Tuning a helical minibinder against a response regulatory domain

The starting design is a 66-residue minibinder that lays two helices against its target, a response regulatory domain-containing protein from Acidobacteriota. All structures here are computed, and so is every gain or loss in binding; none has been checked by experiment.

Target sequence: MPATAQKSAQPSVRQSAPQSARQSTIKILYAESDEPTLTAQAEEMRKVGHGVTTALNRQAVQEALRRDAFDLVILGATLSRDDRHHLPYMVKKAHEGTKVLVMHAGTHHHEVDAAVDSNLSMHLILERIATLLQPTDVD

Starting binder: SRAAIRRRMAELAAEYARLRRRVDAIYDAYYRAGPRDQDYYFGLANPVWDRIFDVWDEYERLERRL

Modelled complex:
Amino acid sequence: MPATAQKSAQPSVRQSAPQSARQSTIKILYAESDEPTLTAQAEEMRKVGHGVTTALNRQAVQEALRRDAFDLVILGATLSRDDRHHLPYMVKKAHEGTKVLVMHAGTHHHEVDAAVDSNLSMHLILERIATLLQPTDVD
Amino acid sequence: SRAAIRRRMAELAAEYARLRRRVDAIYDAYYRAGPRDQDYYFGLANPVWDRIFDVWDEYERLERRL
Repeated sequence: MPATAQKSAQPSVRQSAPQSARQSTIKILYAESDEPTLTAQAEEMRKVGHGVTTALNRQAVQEALRRDAFDLVILGATLSRDDRHHLPYMVKKAHEGTKVLVMHAGTHHHEVDAAVDSNLSMHLILERIATLLQPTDVD
Repeated sequence: SRAAIRRRMAELAAEYARLRRRVDAIYDAYYRAGPRDQDYYFGLANPVWDRIFDVWDEYERLERRL
């Protein structure tokens, strides 16, 4: 009969390489005007470990900014051009250190820290989020 | 000619800077007046933003031709 419980020093769990860049949980405010899109993409961000607060319109964004502080605000591709006009400024006015990512190509604001094409896969968007918030971006 | 393109880009950059100062002044007035007047001030800012994006798009288009 094989021994069912061999108490032996098992080899350490094989971590093939140390992951020196530790994925930090951050607080995200994510705004879209299309609820199915908002729900699906917020869930992908939560799977990575981020705390995600969602907003379906500009007023909800403004209310969330009054109640909480965020590391990153994501302004999704389904927001109107009007919302993309005013929200980056309002985010920075609420807290200048909060980063702003816009999911809309072809437009730049001083108040926008990154822009991505809405056609990018969520994997690439999540990679951009991690890069944008690295602590060594003090320049 | 490349020189003409560069001159136009300089004109656009100057216009962008003026438009940027105008939108900043509108938001400064909004924050002094308070949120009750949001629609009025955003209404003033919207056409300025539309022009800013048009100016920036044209600048980038010309830059790609250099």

On the binder's first helix, R20 rests against target H110 and forms a salt bridge with target E111, which also has the like charge of binder D24 nearby. Binder Y27 and Y31 meet a helical stretch of the target carrying H86, Y89 and K93.

On the second helix, F42 nestles against target R58, H86 and M90, while N46 hydrogen-bonds to target D82, H85 and H86, and D50 pairs with target R81. The binder's aromatic W49, F53 and W56 cover a patch running from target H85 to the loop holding H108 and H109. This design is the running best to begin with, and each mutant is built on the running best of the moment.

The first mutant, F53→Y on the second helix, leaves predicted binding about the same. Phenylalanine lies against target R81, H85, T107 and H109, whereas tyrosine touches H85 and H108, and binder W56 gains a hydrogen bond to target H108. The added hydroxyl seems to shuffle contacts without a net benefit, so F53 stays.

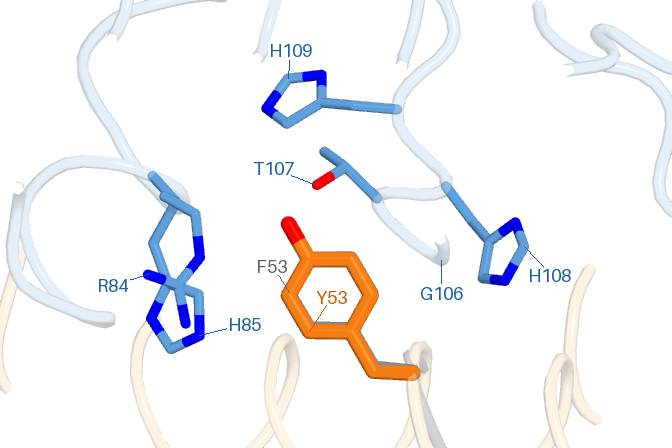
F53→Y near target H85, H108 and H109, with the old binder laid onto the new pose, the old side chain gray, the new one orange and target residues blue. These views use one predicted model apiece and draw its polar contacts as dashes; the discussion ignores those that don't recur across predictions.

With Y27→K, on the first helix, predicted binding is weaker. The tyrosine hydrogen-bonds to target H86 and leans on target Y89, a combination a flexible, charged lysine is unlikely to reproduce. The mutant cannot be placed reliably, so its own contacts are unknown.

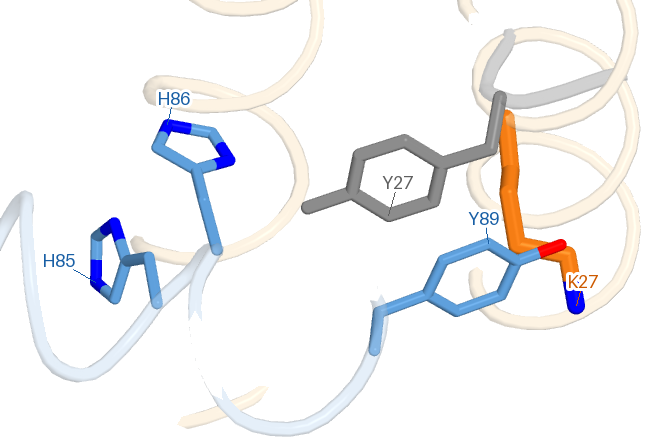
Y27→K beside target H85, H86 and Y89, with the mutant laid onto the earlier design's pose.

R20→Y makes little difference to predicted affinity. The salt bridge to target E111 and the contact with H110 give way to a hydrogen bond to E111 and packing against both E111 and Y89. Binder V23 also settles against target Y89. It looks like an even trade, and the mutation is not kept.

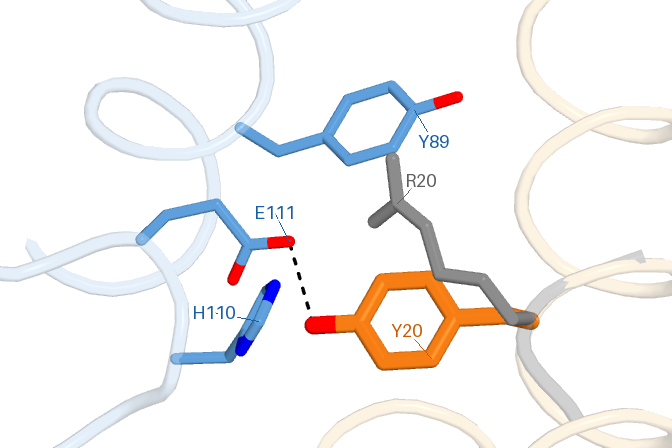
R20→Y with target Y89, H110 and E111, the old binder superimposed on the new pose.

Y27→I is a poorer predicted binder, with no trustworthy pose. Isoleucine is hydrophobic but offers neither a hydroxyl for target H86 nor a flat ring for target Y89. Taken with the lysine result, this suggests that the site favors tyrosine's particular mix of shape and hydrogen bonding.

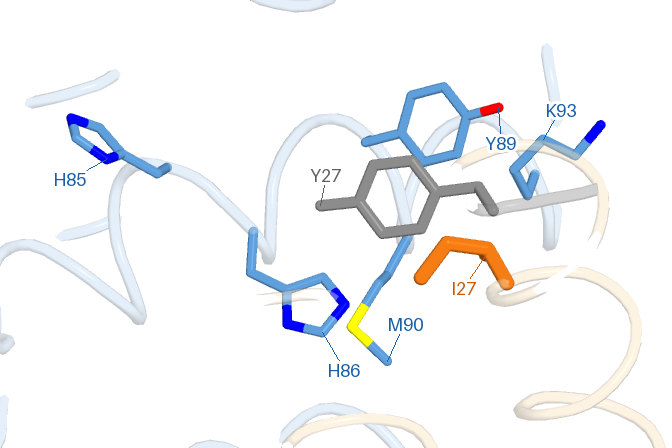
Y27→I among target H85, H86, Y89, M90 and K93.

One helical turn along, Y31→W decreases predicted affinity. The tyrosine lies against target K93, whose long carbon chain makes a good partner for a ring. Tryptophan is aromatic too, so a ring alone is apparently not enough, though the mutant's placement is too uncertain to say why.

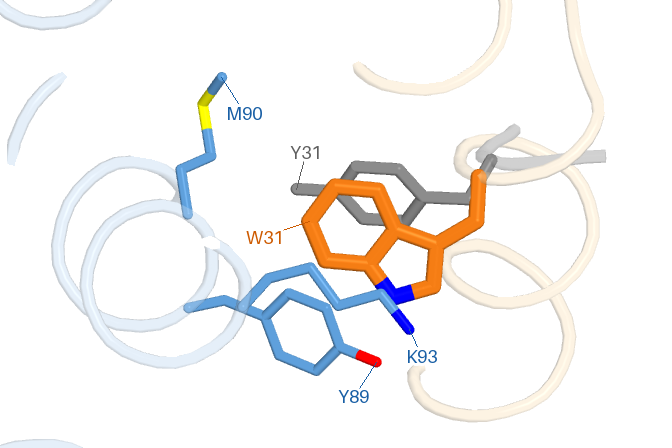
Y31→W near target Y89, M90 and K93, with the mutant superimposed on the earlier design's pose.

The double mutant Q38→D/E60→A, at opposite ends of the second helix, comes out level in predicted binding. Glutamine only grazes target R58, Q62 and M90, aspartate grazes R58 and Q62, and neither residue at binder position 60 holds a steady contact. Elsewhere, gains such as a salt bridge from binder D28 to target K93 may offset losses such as the hydrogen bond from binder D50 to target H85. Neither mutation is retained.

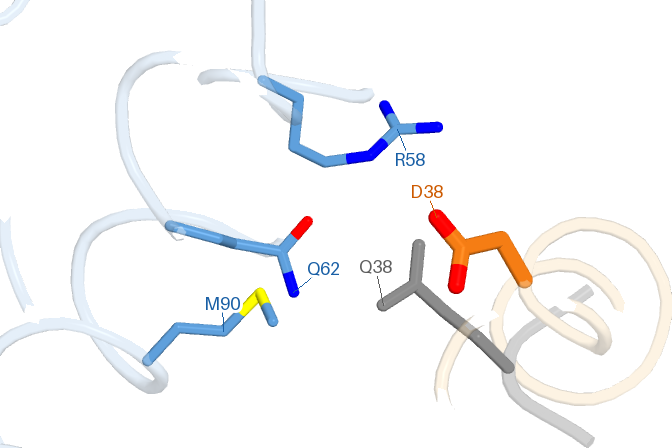
Q38→D next to target R58, Q62 and M90.

With E60→Y, predicted binding is stronger. Where glutamate has no lasting partner, tyrosine packs against H108 in the target's loop, and histidine's flat ring is well suited to an aromatic neighbor. This added surface appears to outweigh the loss of binder D50's hydrogen bond to target H85 and binder F53's contact with target T107. The mutant becomes the running best.

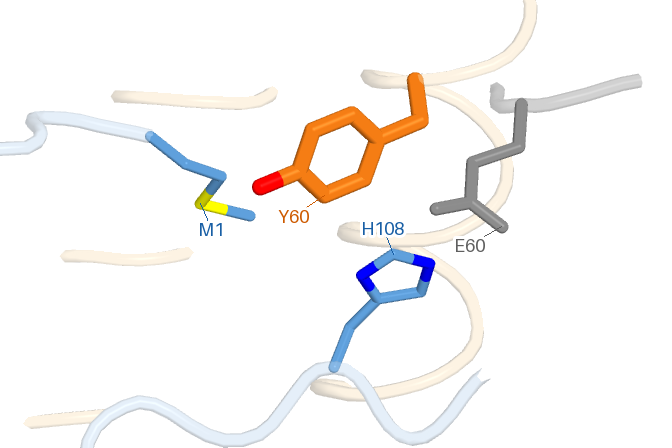
E60→Y with target H108 and M1.

Y31→N weakens predicted binding relative to that new running best. Its pose is unreliable, but a short, polar asparagine probably cannot cover target K93 as tyrosine does. With both a larger and a smaller replacement faring worse, Y31 stays.

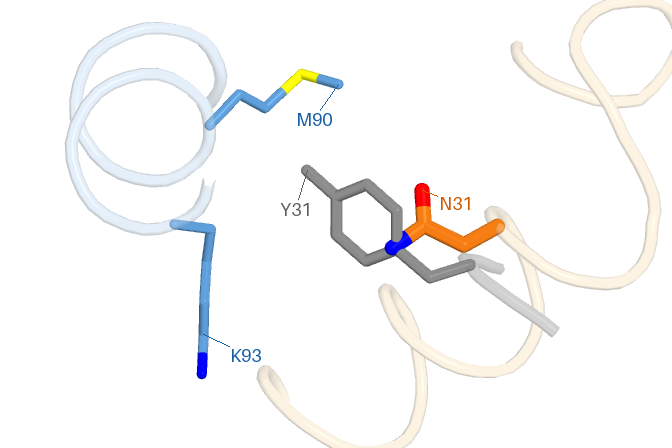
Y31→N beside target M90 and K93.

Predicted affinity increases with V23→L, on the first helix. Valine packs against target Y89 in the running best, while the longer leucine only brushes it, so the contacts do not explain the gain. Leucine generally favors a helix more than valine does, which may contribute. L23 is carried forward alongside Y60.

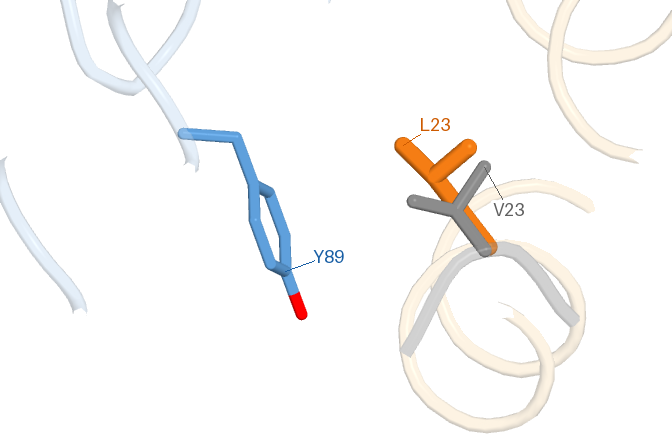
V23→L next to target Y89.

A45→G/F53→L is a far poorer predicted binder. In the running best, A45 lightly touches target H86 and F53 rests on target H85 and H109; for the mutant, no dependable arrangement emerges. Glycine may loosen the second helix, and leucine gives up a ring beside the histidines, but the two effects cannot be separated here.

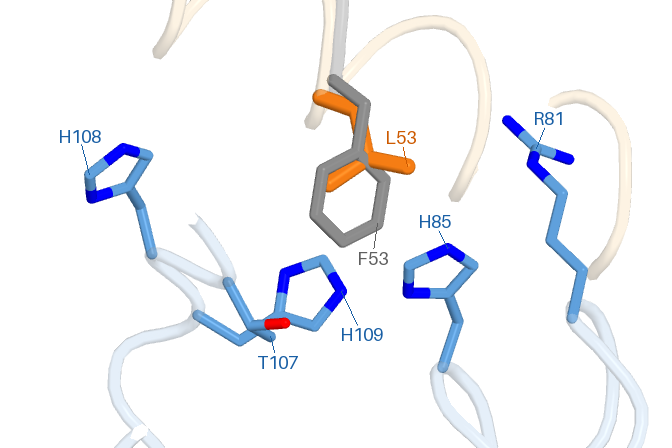
F53→L amid target R81, H85, T107, H108 and H109.

F53→D strengthens predicted binding. The ring's packing against target H85 and H109 is replaced by hydrogen bonds to those same histidines and a salt bridge to target R81, although binder W49 loses touch with target Y89. An arginine flanked by histidines offers positive charge and hydrogen-bond donors, which a carboxylate can presumably use better than a phenyl ring can. D53 joins the running best.

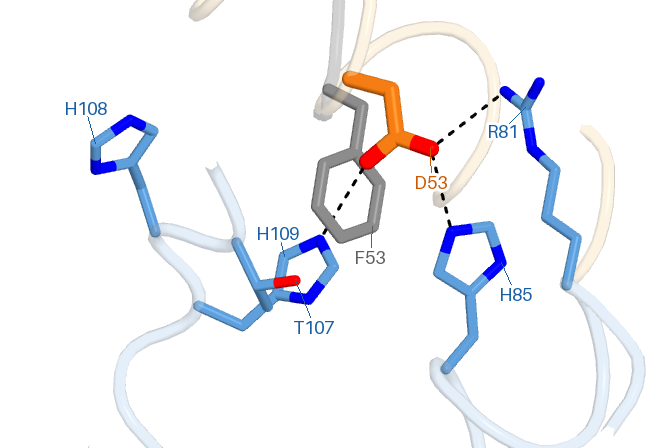
F53→D with target R81, H85 and loop residues T107 to H109.

Next door, I52→F lowers predicted affinity. Isoleucine just reaches target H109, and phenylalanine makes similarly slight contact with target H108. Binder W56 picks up a hydrogen bond to target H108, but binder D53 loses its bond to H109. The larger side chain may disturb that polar network while adding little packing of its own.

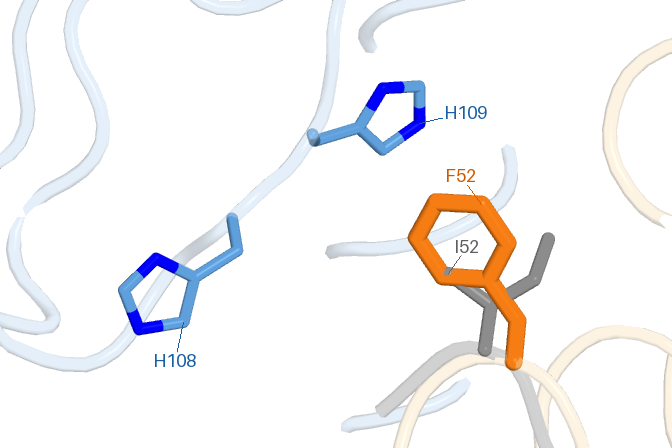
I52→F near target H108 and H109.

For Q38→L, predicted binding is much weaker. In the current running best, Q38 hydrogen-bonds to target R58 and Q62. Leucine can only press against target R58, Q59 and Q62, probably covering polar groups without satisfying them. Binder D53's bond to target H109 also goes, and new salt bridges from binder D28 and D39 to target K93 and R58 do not make up the difference.

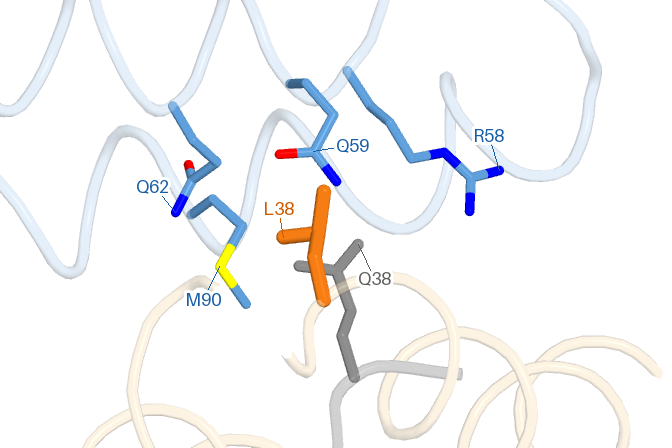
Q38→L among target R58, Q59, Q62 and M90.

Q38→I also gives weaker predicted binding, though the drop is smaller. Isoleucine trades glutamine's hydrogen bonds for packing against target R58, Q59 and M90, with the same salt bridges gained and the same D53 bond lost. Since aspartate is tolerated here in the earlier double mutant, the position seems to prefer a polar side chain.

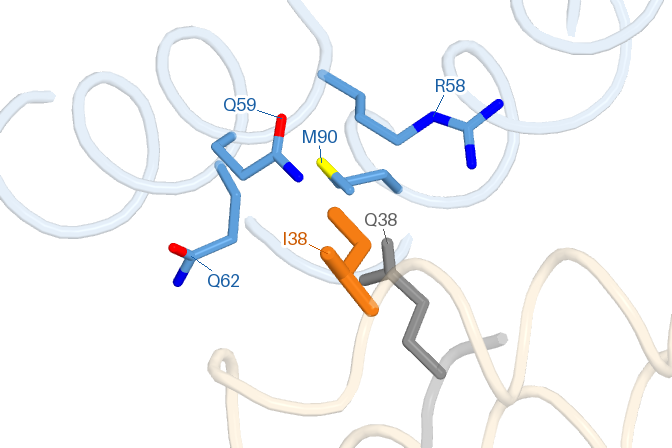
Q38→I facing target R58, Q59, Q62 and M90.

D53→E makes a poorer predicted binder. Glutamate keeps the salt bridge to target R81 and the hydrogen bond to target H85, and even packs against that histidine, but it no longer bonds to target H109. The charge is unchanged, so the likely issue is reach: an extra methylene leaves the carboxylate less well placed among its partners.

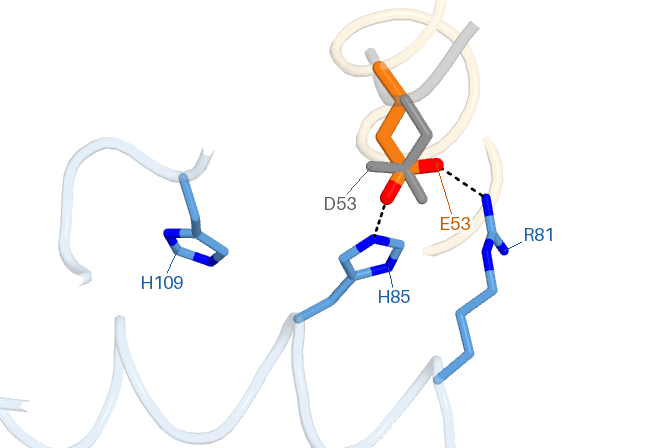
D53→E beside target R81, H85 and H109.

With R20→Y/W56→T, predicted affinity increases. Y20 gives up arginine's salt bridge to target E111, but lies against H110 and E111 and hydrogen-bonds to E111 and the backbone of H110. The much smaller T56 still touches target H108, as tryptophan does. Binder Y16 gains a hydrogen bond to the backbone of target H108, and binder W49 regains target Y89.

R20→Y alone is neutral in the starting design, and W56→T is never tested alone, so neither can take the credit. One possibility is that less bulk at position 56 lets the target's loop settle against the first helix. Both mutations enter the running best.

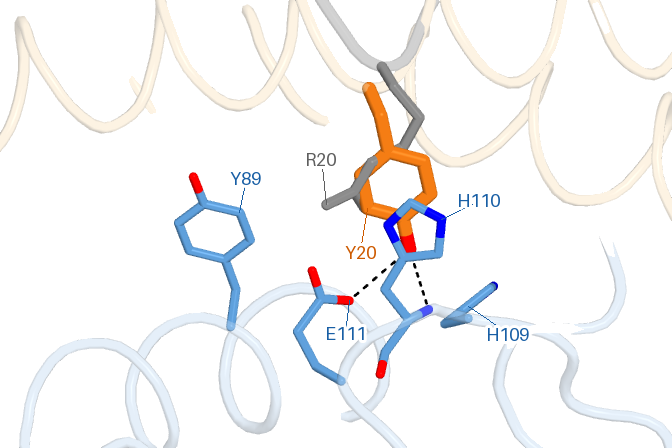
R20→Y alongside target Y89, H109, H110 and E111.

Predicted binding weakens with D24→S. In the running best, this aspartate hydrogen-bonds to target Y89, whereas serine hardly reaches it. Binder Y31 gains contact with target Y89, but binder W49 loses it, and binder Y20 stops packing against target E111. Serine is probably too short to stand in for the carboxylate.

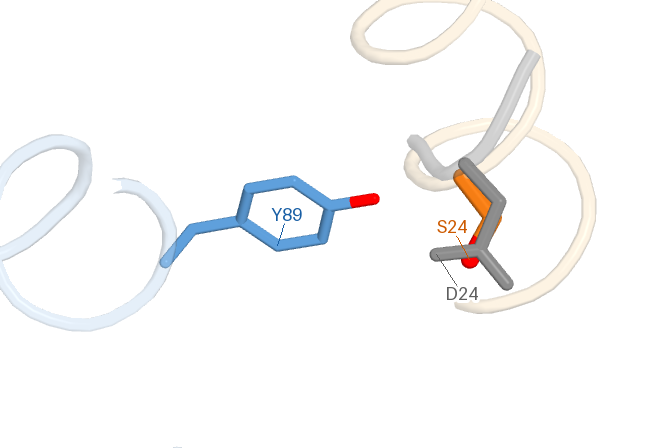
D24→S beside target Y89.

D24→Q decreases predicted affinity as well. The longer glutamine finds no steady partner in place of target Y89. The bonds from binder Y16 and Y20 to the target's loop backbone disappear, as does binder W49's contact with Y89. Polarity alone seems insufficient here, and aspartate's length, charge or both may matter.

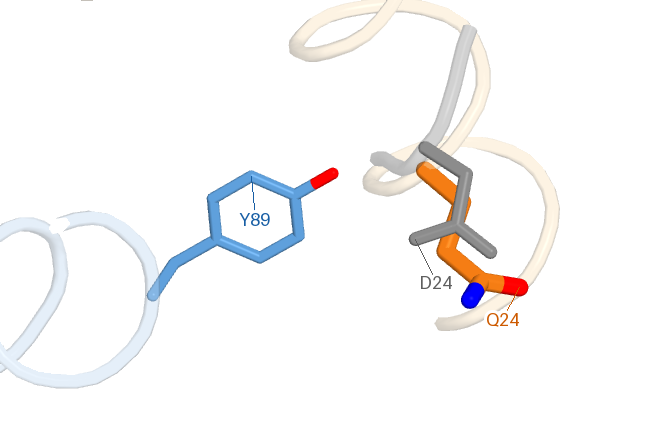
D24→Q near target Y89.

N46→K, in the middle of the second helix, makes predicted binding far weaker. Lysine forms a salt bridge with target D82 but abandons asparagine's hydrogen bond to target H86. Binder Y20 also loses its packing against target E111, which now lies near the like charge of binder D24. A long, charged side chain at this central spot plausibly shifts the wider interface, and N46 stays.

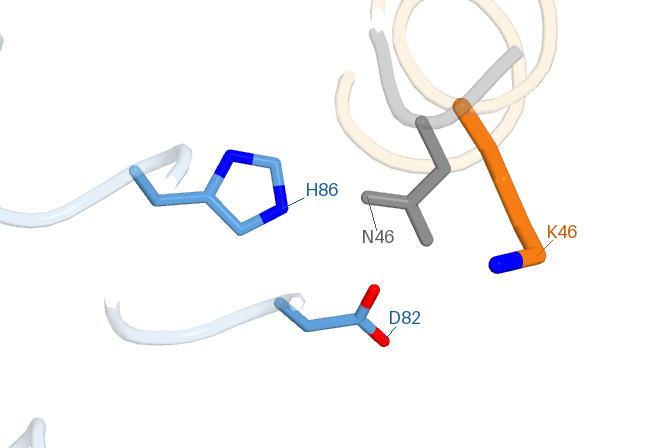
N46→K with target D82 and H86.

The best design overall carries R20→Y/V23→L/F53→D/W56→T/E60→Y. It is a far better predicted binder than the starting design, and its interface is modelled with confidence.

Final binder: SRAAIRRRMAELAAEYARLYRRLDAIYDAYYRAGPRDQDYYFGLANPVWDRIDDVTDEYYRLERRL

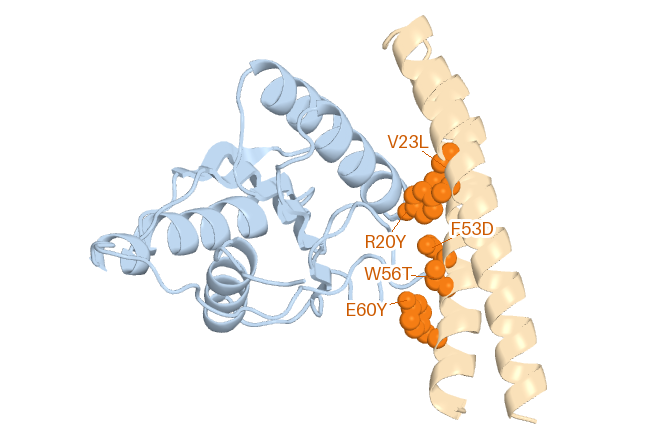
The whole final complex, with the target pale blue, the binder pale orange and the side chains that differ from the start as orange spheres.

Against the target's helices, the predictions favor a core of aromatic side chains. Binder Y27 serves target H86 and Y89, and binder Y31 covers target K93; every replacement tried for either tyrosine weakens predicted binding. Binder F42 and W49 add packing, though neither is tested by mutation. Leucine is favored over valine at binder position 23, for reasons the contacts leave open.

Along the target's loop from H108 to E111, the predictions favor tyrosines that can pack or hydrogen-bond: binder Y60 against H108, and Y16 and Y20 bonding to the loop's backbone, with Y20 accompanied by the small T56. Elsewhere they favor polar side chains of the right length. That means aspartate at binder position 53 for target R81, H85 and H109, aspartate at 24 for target Y89, asparagine at 46 for target H86, and glutamine at 38 for target Q62. Binder D28 and D50 supply salt bridges to target K93 and R81.

The changes to avoid, by these predictions, are aliphatic side chains at binder position 38, lysine at 46, phenylalanine at 52, glycine at 45 combined with leucine at 53, and the longer or neutral stand-ins tried for the aspartates at 24 and 53. A new salt bridge is no guarantee of higher predicted affinity, particularly when it costs a hydrogen bond to one of the target's histidines.